Tuning a nanobody against a Bacillaceae transcriptional activator

Our target is a transcriptional activator from the Bacillaceae, or possibly one domain of it. The site we are considering spans helices and adjoining loops, and it mixes hydrophobic side chains with charges of both signs.

The target sequence: MNQKQLVVRHRLRELMVAHDIPSVQELSRRTGIYYATLLNFYHNKFNTFNNRTIATLCEFFDCRIDELIYLDKKELCGA

The binder is a nanobody of 125 residues, which starts as: QVQLQESGGGLVQAGGSLRLSCTTSGFTRRPYIMSWFRQAPGEEREFVGAIRDLVDITDYADSVKGRFTISRDNAKNTFYLQMNSLKTEDTAVYYCAASTKVRRYVGREEAFDYWGQGTQVTVSS

Computed backbone of the complex, before any changes:
Amino acid sequence: MNQKQLVVRHRLRELMVAHDIPSVQELSRRTGIYYATLLNFYHNKFNTFNNRTIATLCEFFDCRIDELIYLDKKELCGA
Amino acid sequence: QVQLQESGGGLVQAGGSLRLSCTTSGFTRRPYIMSWFRQAPGEEREFVGAIRDLVDITDYADSVKGRFTISRDNAKNTFYLQMNSLKTEDTAVYYCAASTKVRRYVGREEAFDYWGQGTQVTVSS
Repeated sequence: MNQKQLVVRHRLRELMVAHDIPSVQELSRRTGIYYATLLNFYHNKFNTFNNRTIATLCEFFDCRIDELIYLDKKELCGA
Repeated sequence: QVQLQESGGGLVQAGGSLRLSCTTSGFTRRPYIMSWFRQAPGEEREFVGAIRDLVDITDYADSVKGRFTISRDNAKNTFYLQMNSLKTEDTAVYYCAASTKVRRYVGREEAFDYWGQGTQVTVSS
């Protein structure tokens, strides 16, 4: 009945703050990743992960992959 | 003014335990990485371990794994090193260090921008 589903979440906003990146548009300019790709990432509209995008972001932020994306639990009934 | 202040050092017999504390102040936000380093006389400063703020993951040097544990109390702005099963080889000045940047690799002094003054740990046989 009540089950928790694993979902992928991100810390893109936190990493942007840590690097003084004020917008997704600026992040796109700095990384060369298309704005629409980053915007989908930022708003949790991603159905797939482009491995290049993840690698580029980790390199840009000098972060671990689990600092950028992580598994979280979400209740299926509205969580 | 950013300050890191270590405490808890002292003399202890081999096989004993000691707990170091590092109290932080003056940061506009919690550092992304807190770390312990140590330096024995005539040697270079050596990484002991670190904890990351974003993911709460600890890393340890091989020489201390299983004996030392890093923890923190964010309400007190305090960072701890619990040292068990101490050996004479653990004798050193222990330093607390902090980075206000995210760093993929933490085993190097260059990853850290702020340092404490150090506390002496002496392990007698």

Every structure and binding outcome here is computed rather than measured. Residues are numbered sequentially along each chain, not by an antibody scheme.

On the target, one stretch of the site runs from Arg11 to Asp20 and another from Cys58 to Glu67. The nanobody meets them with its three binding loops, CDR1, CDR2 and CDR3. Each round makes a mutation in the parent, meaning the best design so far, and compares the two.

1. Imagine a binder that differs from the parent only by Leu54→Arg. This CDR2 leucine rests against the target's Arg11 and Glu67, and its backbone hydrogen-bonds to Arg11. How would the affinity compare? It is predicted to be much lower, so we keep the leucine. No reliable bound arrangement emerges, and we can only infer the cause: arginine might pair with Glu67, but it also replaces a compact hydrophobic contact with a positive charge beside Arg11.

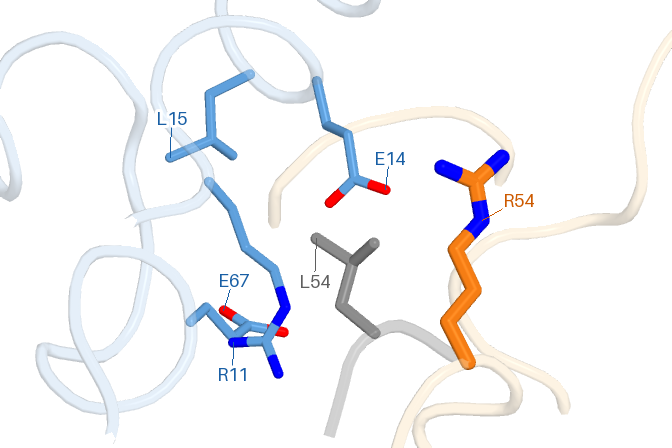
Leu54→Arg laid onto the parent's pose, with the old side chain gray, the new one orange, and target residues Arg11, Glu14, Leu15 and Glu67 blue. The close-ups each come from a single predicted structure, whose polar contacts are dashed; some don't hold up in repeat predictions, and the text doesn't count them.

2. In CDR1, the binder's Tyr32 lies against the target's Ala18. Is binding preserved in the Tyr32→Ile variant? Yes, it is essentially preserved in the prediction, and the parent stays. Isoleucine only grazes Ala18. Elsewhere, binder Arg29 gains a salt bridge to target Asp20, binder Lys101 meets target His19, and binder Leu54 reaches target Glu14 while losing its hydrogen bond to Arg11. These gains and losses may roughly cancel.

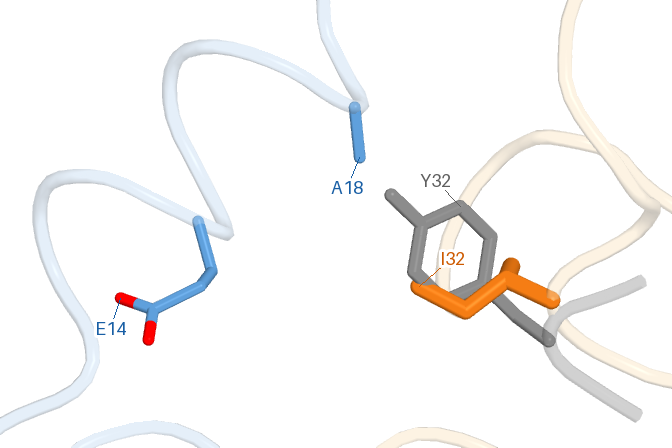
Tyr32→Ile beside the target's Glu14 and Ala18.

3. Val102, in the binder's CDR3, nestles against the target's Leu15 and Cys63. Would we anticipate that Val102→Tyr binds less well than the parent? Yes, weaker binding is predicted, and valine stays. The variant cannot be placed on the target with confidence. Plausibly, an aromatic ring is too large for the space that valine occupies.

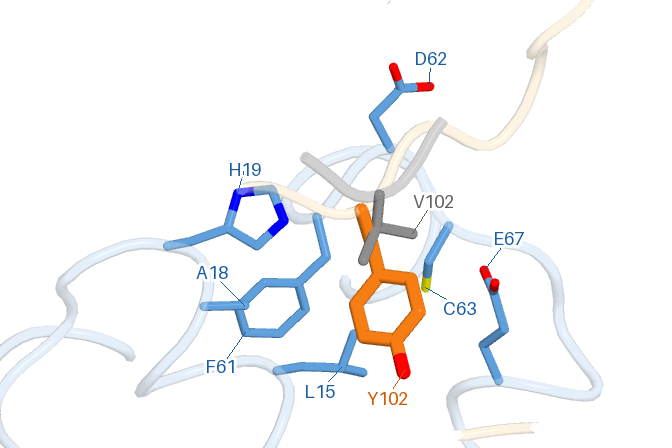
Val102→Tyr among target residues including Leu15, His19, Phe61 and Cys63.

4. Take Leu54→Lys, at the binder leucine that touches the target's Arg11 and Glu67. Is this a tighter or a looser binder than the parent? Much looser, by prediction, so the mutation is dropped. As with arginine, there is no trustworthy complex to inspect. Together, the two results suggest that a long, positive side chain is a poor substitute for leucine next to Arg11.

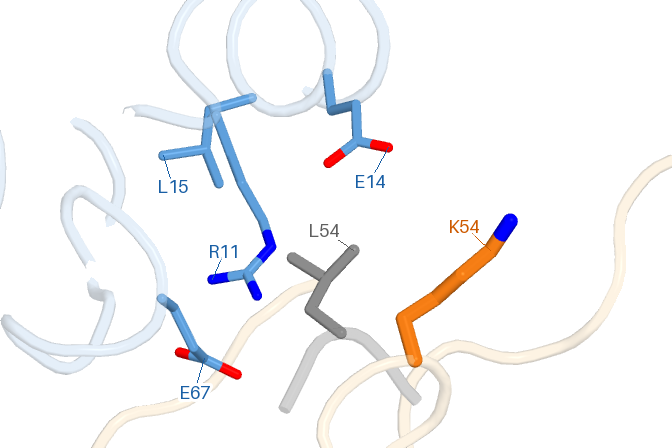
Leu54→Lys laid onto the parent's pose, near the target's Arg11, Glu14, Leu15 and Glu67.

5. Suppose the only change is Val102→Lys, where the binder contacts the target's Leu15 and Cys63. What happens to affinity? The computed affinity falls sharply, and the parent stands. How this variant would sit is uncertain. Burying a charge costs favorable interactions with water, and these nonpolar neighbors probably offer little in return.

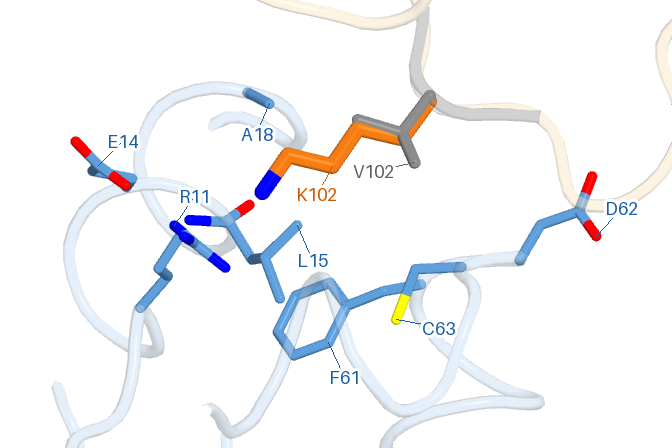
Val102→Lys overlaid on the parent's pose, with target residues including Leu15, Phe61, Asp62 and Cys63.

6. The binder's Arg29, in CDR1, has no consistent contact with the target in the parent. Does binding survive Arg29→Phe? No, it is predicted to be greatly reduced, and we keep arginine. No convincing complex results, and the parent's contacts do not explain why. Round 2 offers a clue, though: this arginine can reach the target's Asp20, and phenylalanine cannot form that salt bridge.

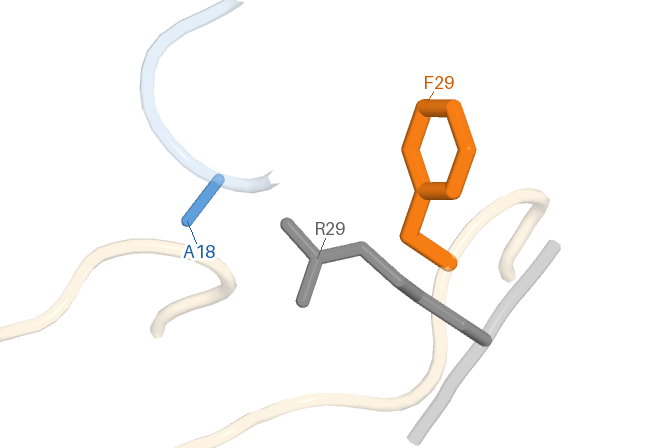
Arg29→Phe laid onto the parent's pose, near the target's Ala18.

7. Arg29→Tyr changes the same binder residue, which has no steady partner on the target. Should we expect weaker binding than the parent's? Yes, far weaker binding is predicted, so arginine remains. Again the placement is unresolved. Adding a hydroxyl to the ring does not help, which suggests that the loop needs arginine's charge or flexibility, or tolerates aromatic bulk poorly.

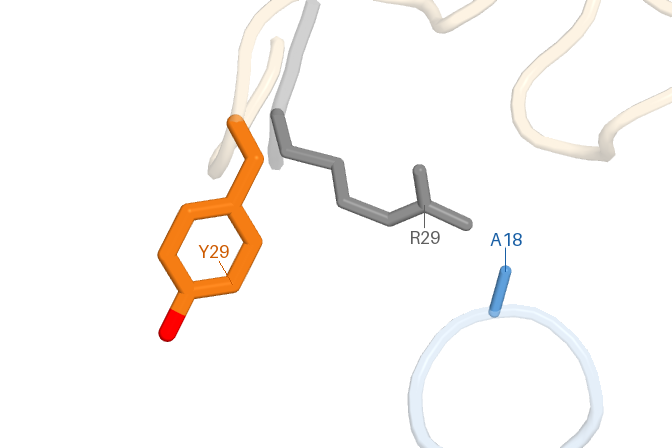
Arg29→Tyr with the target's Ala18.

8. Asp53, in the binder's CDR2, makes no lasting contact with the target. Is Asp53→Ala tighter or looser than the parent? Neither: the predicted affinity is about the same, and the mutation is not carried forward. Alanine also finds no partner. Binder Arg29 gains a salt bridge to target Asp20 and a hydrogen bond to the backbone of target Val17, so new contacts alone need not mean a better design.

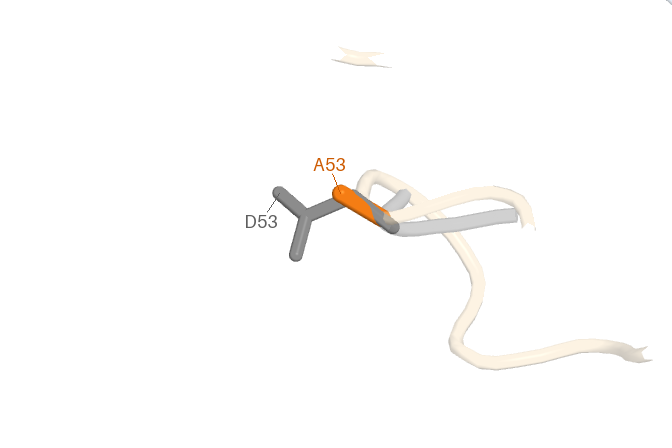
Asp53→Ala, with no target residue close enough to be drawn.

9. Picture the parent with just Val102→Thr, at the valine lying against the target's Leu15 and Cys63. How would its affinity compare? It is predicted to be much higher, and this variant becomes the parent. Threonine keeps both contacts and adds hydrogen bonds to the target's His19 and the backbone of its Phe61. Nearby, binder Lys101 settles against His19, and binder Arg103 forms a backbone-to-backbone hydrogen bond with target Asp62. Threonine has nearly valine's shape, with a hydroxyl replacing one methyl, so it likely preserves the fit while satisfying polar groups around it.

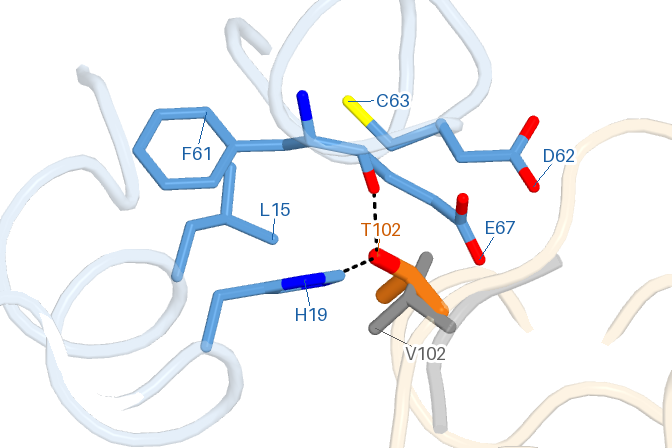
Val102→Thr among the target's Leu15, His19, Phe61, Asp62, Cys63 and Glu67.

10. The binder's Arg52, in CDR2, forms a salt bridge with target Glu67 and lies against target Arg64 despite their like charges. Is binding preserved with Arg52→Gln? No, predicted binding drops steeply, and arginine is retained. The variant has no dependable bound position. Glutamine removes a possible repulsion, but the salt bridge and packing are probably worth more than that relief.

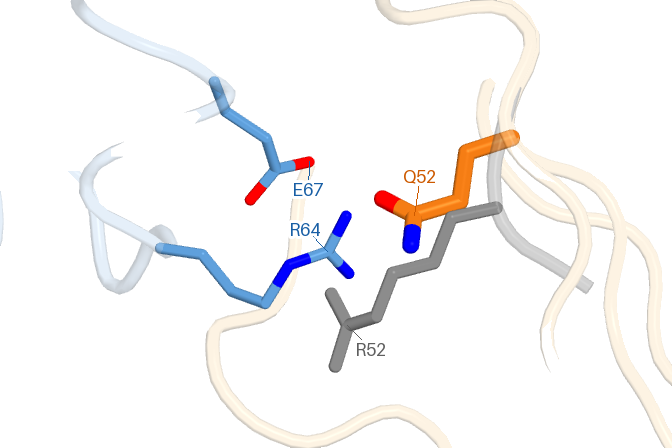
Arg52→Gln beside the target's Arg64 and Glu67.

11. Val55, also in CDR2, touches the target's acidic Asp66 and Glu67. Would you expect Val55→Arg to bind less well than the parent? Yes, the prediction is for much weaker binding, so valine stays. The arginine lies against the target's Tyr70 and Arg11, bringing two positive charges together. Binder Leu54 gains contacts with target Glu14 and Leu15, but binder Lys101 loses target His19, and binder Thr102 loses Leu15. Repulsion and a disturbed CDR3 fit may both contribute.

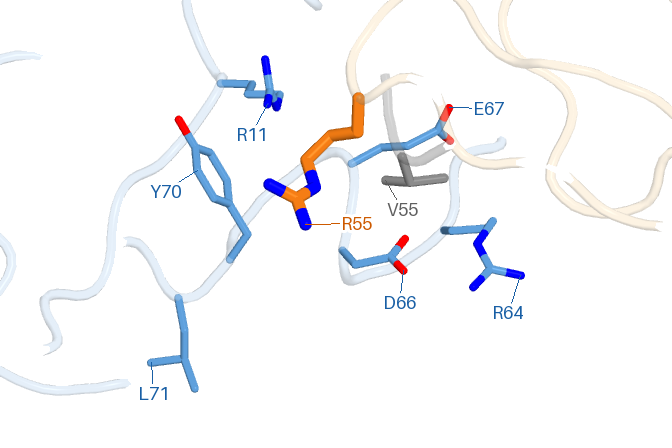
Val55→Arg with target residues including Arg11, Asp66, Glu67 and Tyr70.

12. The binder's Thr102 touches target Leu15 and Cys63 and hydrogen-bonds to His19 and the Phe61 backbone. Does Thr102→Met make a tighter or a looser binder? A far looser one is predicted, and we keep threonine. Methionine contacts the target's Leu15, His19, Cys63 and Glu67 but makes neither hydrogen bond. Binder Leu54 also loses Glu67, and binder Lys101 loses His19. Broader packing apparently cannot replace a compact, hydrogen-bonded fit.

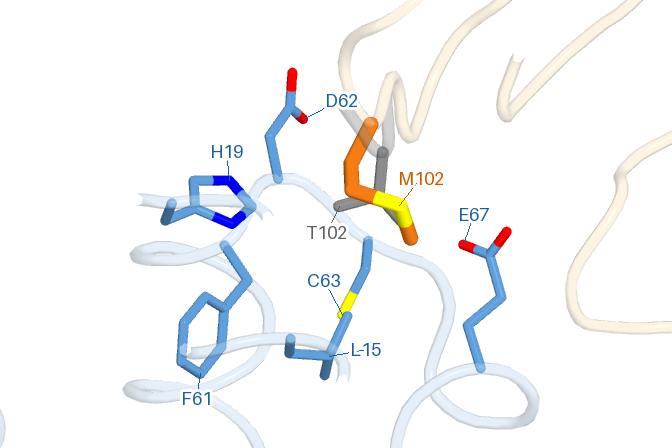
Thr102→Met among the target's Leu15, His19, Phe61, Asp62, Cys63 and Glu67.

13. Imagine changing only Phe112→Tyr, at a CDR3 residue with no regular target contact. Where would the affinity stand? It is computed to be roughly unchanged, and the parent is kept. Tyrosine does not engage the target either, so its added hydroxyl presumably has little to contribute or disturb.

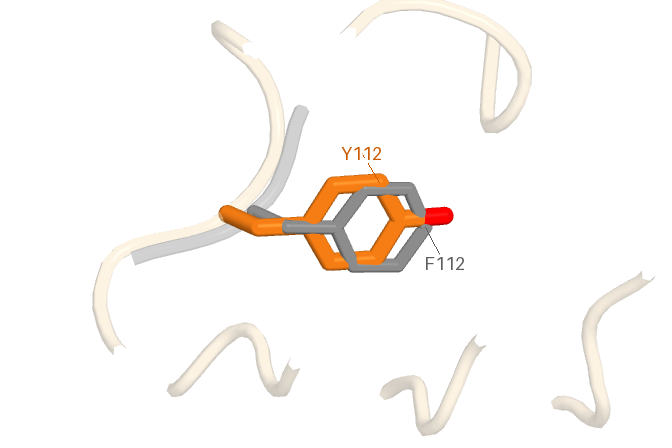
Phe112→Tyr, with no target residue near enough to show.

14. Arg52→Ile replaces the binder arginine that pairs with target Glu67 and leans on target Arg64. Does binding hold up? No, it is predicted to weaken greatly, and the mutation is set aside. No clear docking arrangement appears. Since neither polar glutamine nor hydrophobic isoleucine substitutes, the position seems to need arginine's reach, its charge, or both.

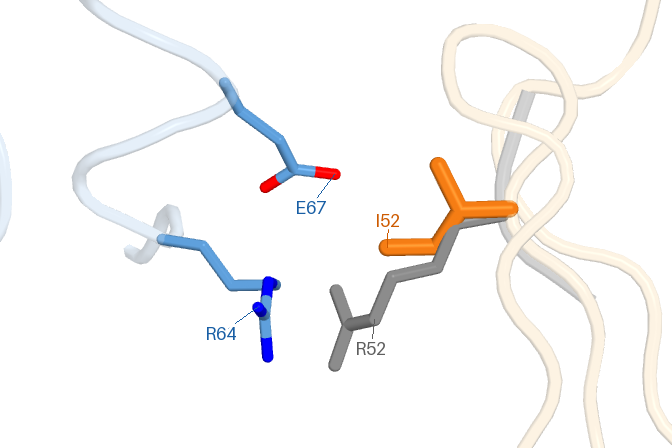
Arg52→Ile overlaid on the parent's pose, beside the target's Arg64 and Glu67.

15. In CDR3, Arg103 hydrogen-bonds to the target's Asp62, backbone to backbone. Would we anticipate weaker binding from Arg103→Met? Yes, modelled binding is much weaker, so arginine stays. Yet methionine keeps that bond, and the contacts leave the loss unexplained. One possibility is that the positive charge helps at longer range, near acidic Asp62.

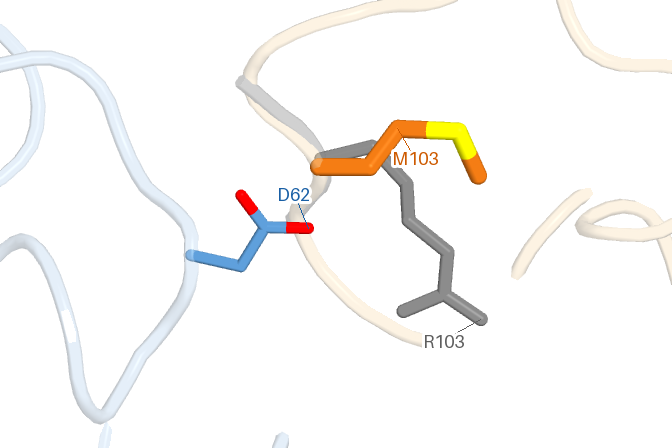
Arg103→Met next to the target's Asp62.

16. Consider Thr102→His, where the binder's threonine fits against target Leu15 and Cys63 and bonds to His19 and the Phe61 backbone. Tighter or looser than the parent? Much looser in the prediction, and threonine remains. The variant's position on the target is uncertain. Histidine can form hydrogen bonds, but its ring probably cannot supply them within the same space.

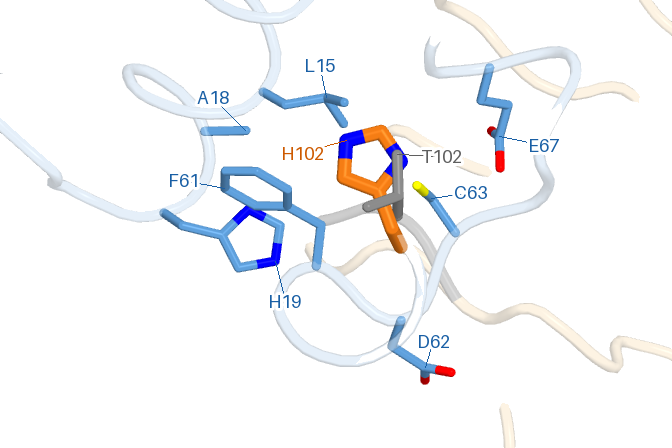
Thr102→His among target residues including Leu15, His19, Phe61 and Cys63.

17. Suppose we make Leu54→Tyr, at the binder leucine that sits against the target's Arg11 and Glu67. How would affinity compare with the parent's? It is predicted to be far lower, so leucine is kept. There is no credible complex from which to read new contacts. Tyrosine is uncharged, so repulsion cannot explain every loss here; all three replacements are longer and more polar than leucine, and may simply fit poorly.

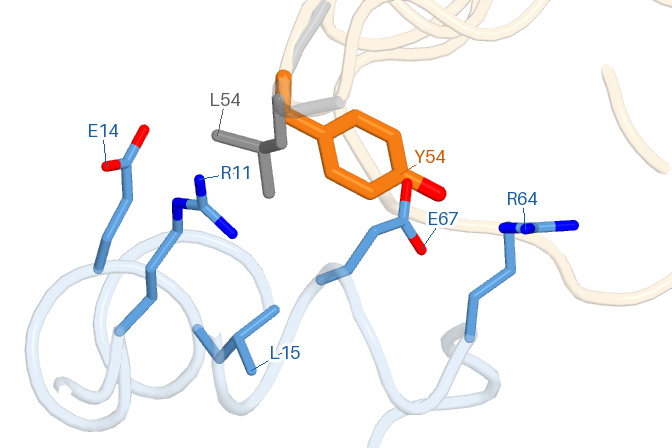
Leu54→Tyr laid onto the parent's pose, with the target's Arg11, Glu14, Leu15, Arg64 and Glu67.

18. In the current parent, binder Tyr32 touches the target's Glu14 and Ala18 and hydrogen-bonds to Glu14. Is binding preserved with Tyr32→Ala? It is predicted to be preserved and improved, and this variant becomes the parent. Alanine has no persistent target contact, and binder Leu54 loses target Glu67. However, binder Arg29 now rests on target Val17, hydrogen-bonds to its backbone and forms a salt bridge with target Asp20. Removing the ring may let CDR1 settle more favorably, although similar Arg29 contacts bring no gain in rounds 2 and 8, on the earlier parent.

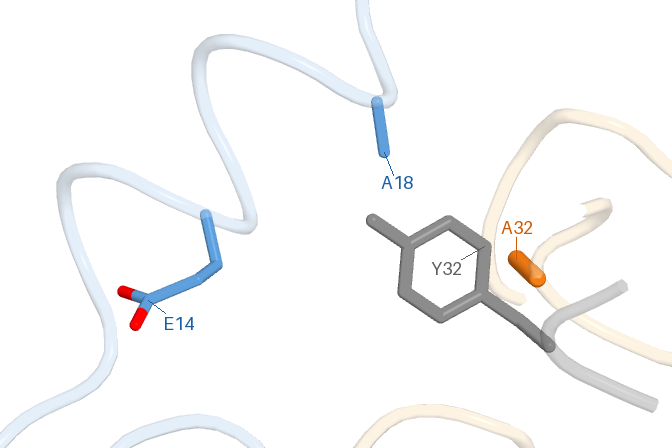
Tyr32→Ala beside the target's Glu14 and Ala18.

The best design overall carries Tyr32→Ala + Val102→Thr. It is predicted to bind far better than the starting nanobody, with moderate confidence in its modelled interface.

Its sequence: QVQLQESGGGLVQAGGSLRLSCTTSGFTRRPAIMSWFRQAPGEEREFVGAIRDLVDITDYADSVKGRFTISRDNAKNTFYLQMNSLKTEDTAVYYCAASTKTRRYVGREEAFDYWGQGTQVTVSS

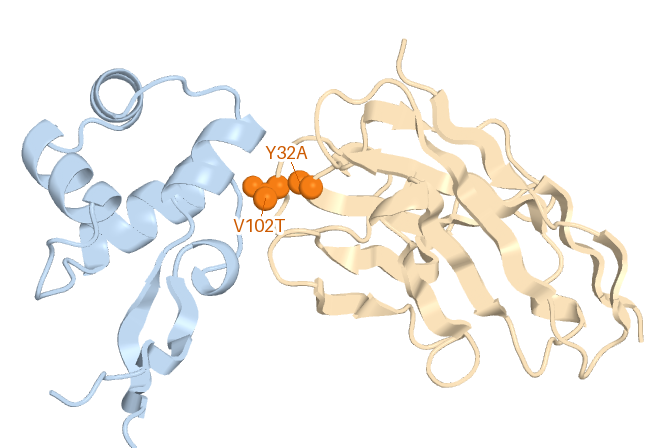
The whole final complex, with the target pale blue, the binder pale orange, and the side chains of Tyr32→Ala + Val102→Thr as orange spheres.

So what does this target want from a binder? In CDR3, the predictions favor a small, branched, hydrogen-bonding side chain at position 102: threonine fits against target Leu15 and Cys63 while bonding to His19 and the Phe61 backbone. Around it, binder Lys101 touches His19, and binder Arg103 and Arg104 pair their backbones with target Asp62. Arginine is favored over methionine at 103. Arg104 adds a salt bridge to Asp62 and a hydrogen bond to the target's Cys58 backbone, though no round tests it or Lys101.

In CDR2, the predictions favor Arg52 for its salt bridge to target Glu67, and modest hydrophobic side chains at 54 and 55: leucine against target Arg11, Glu14 and Leu15, and valine against target Asp66 and Glu67. In CDR1, they favor Arg29 within reach of target Asp20 and, at least alongside Thr102, a small alanine at 32.

They disfavor long or bulky side chains at binder position 102, positive charges at 54 or 55 near the target's Arg11, aromatic rings at 29 or 54, and the neutral replacements tried for the arginines at 52 and 103.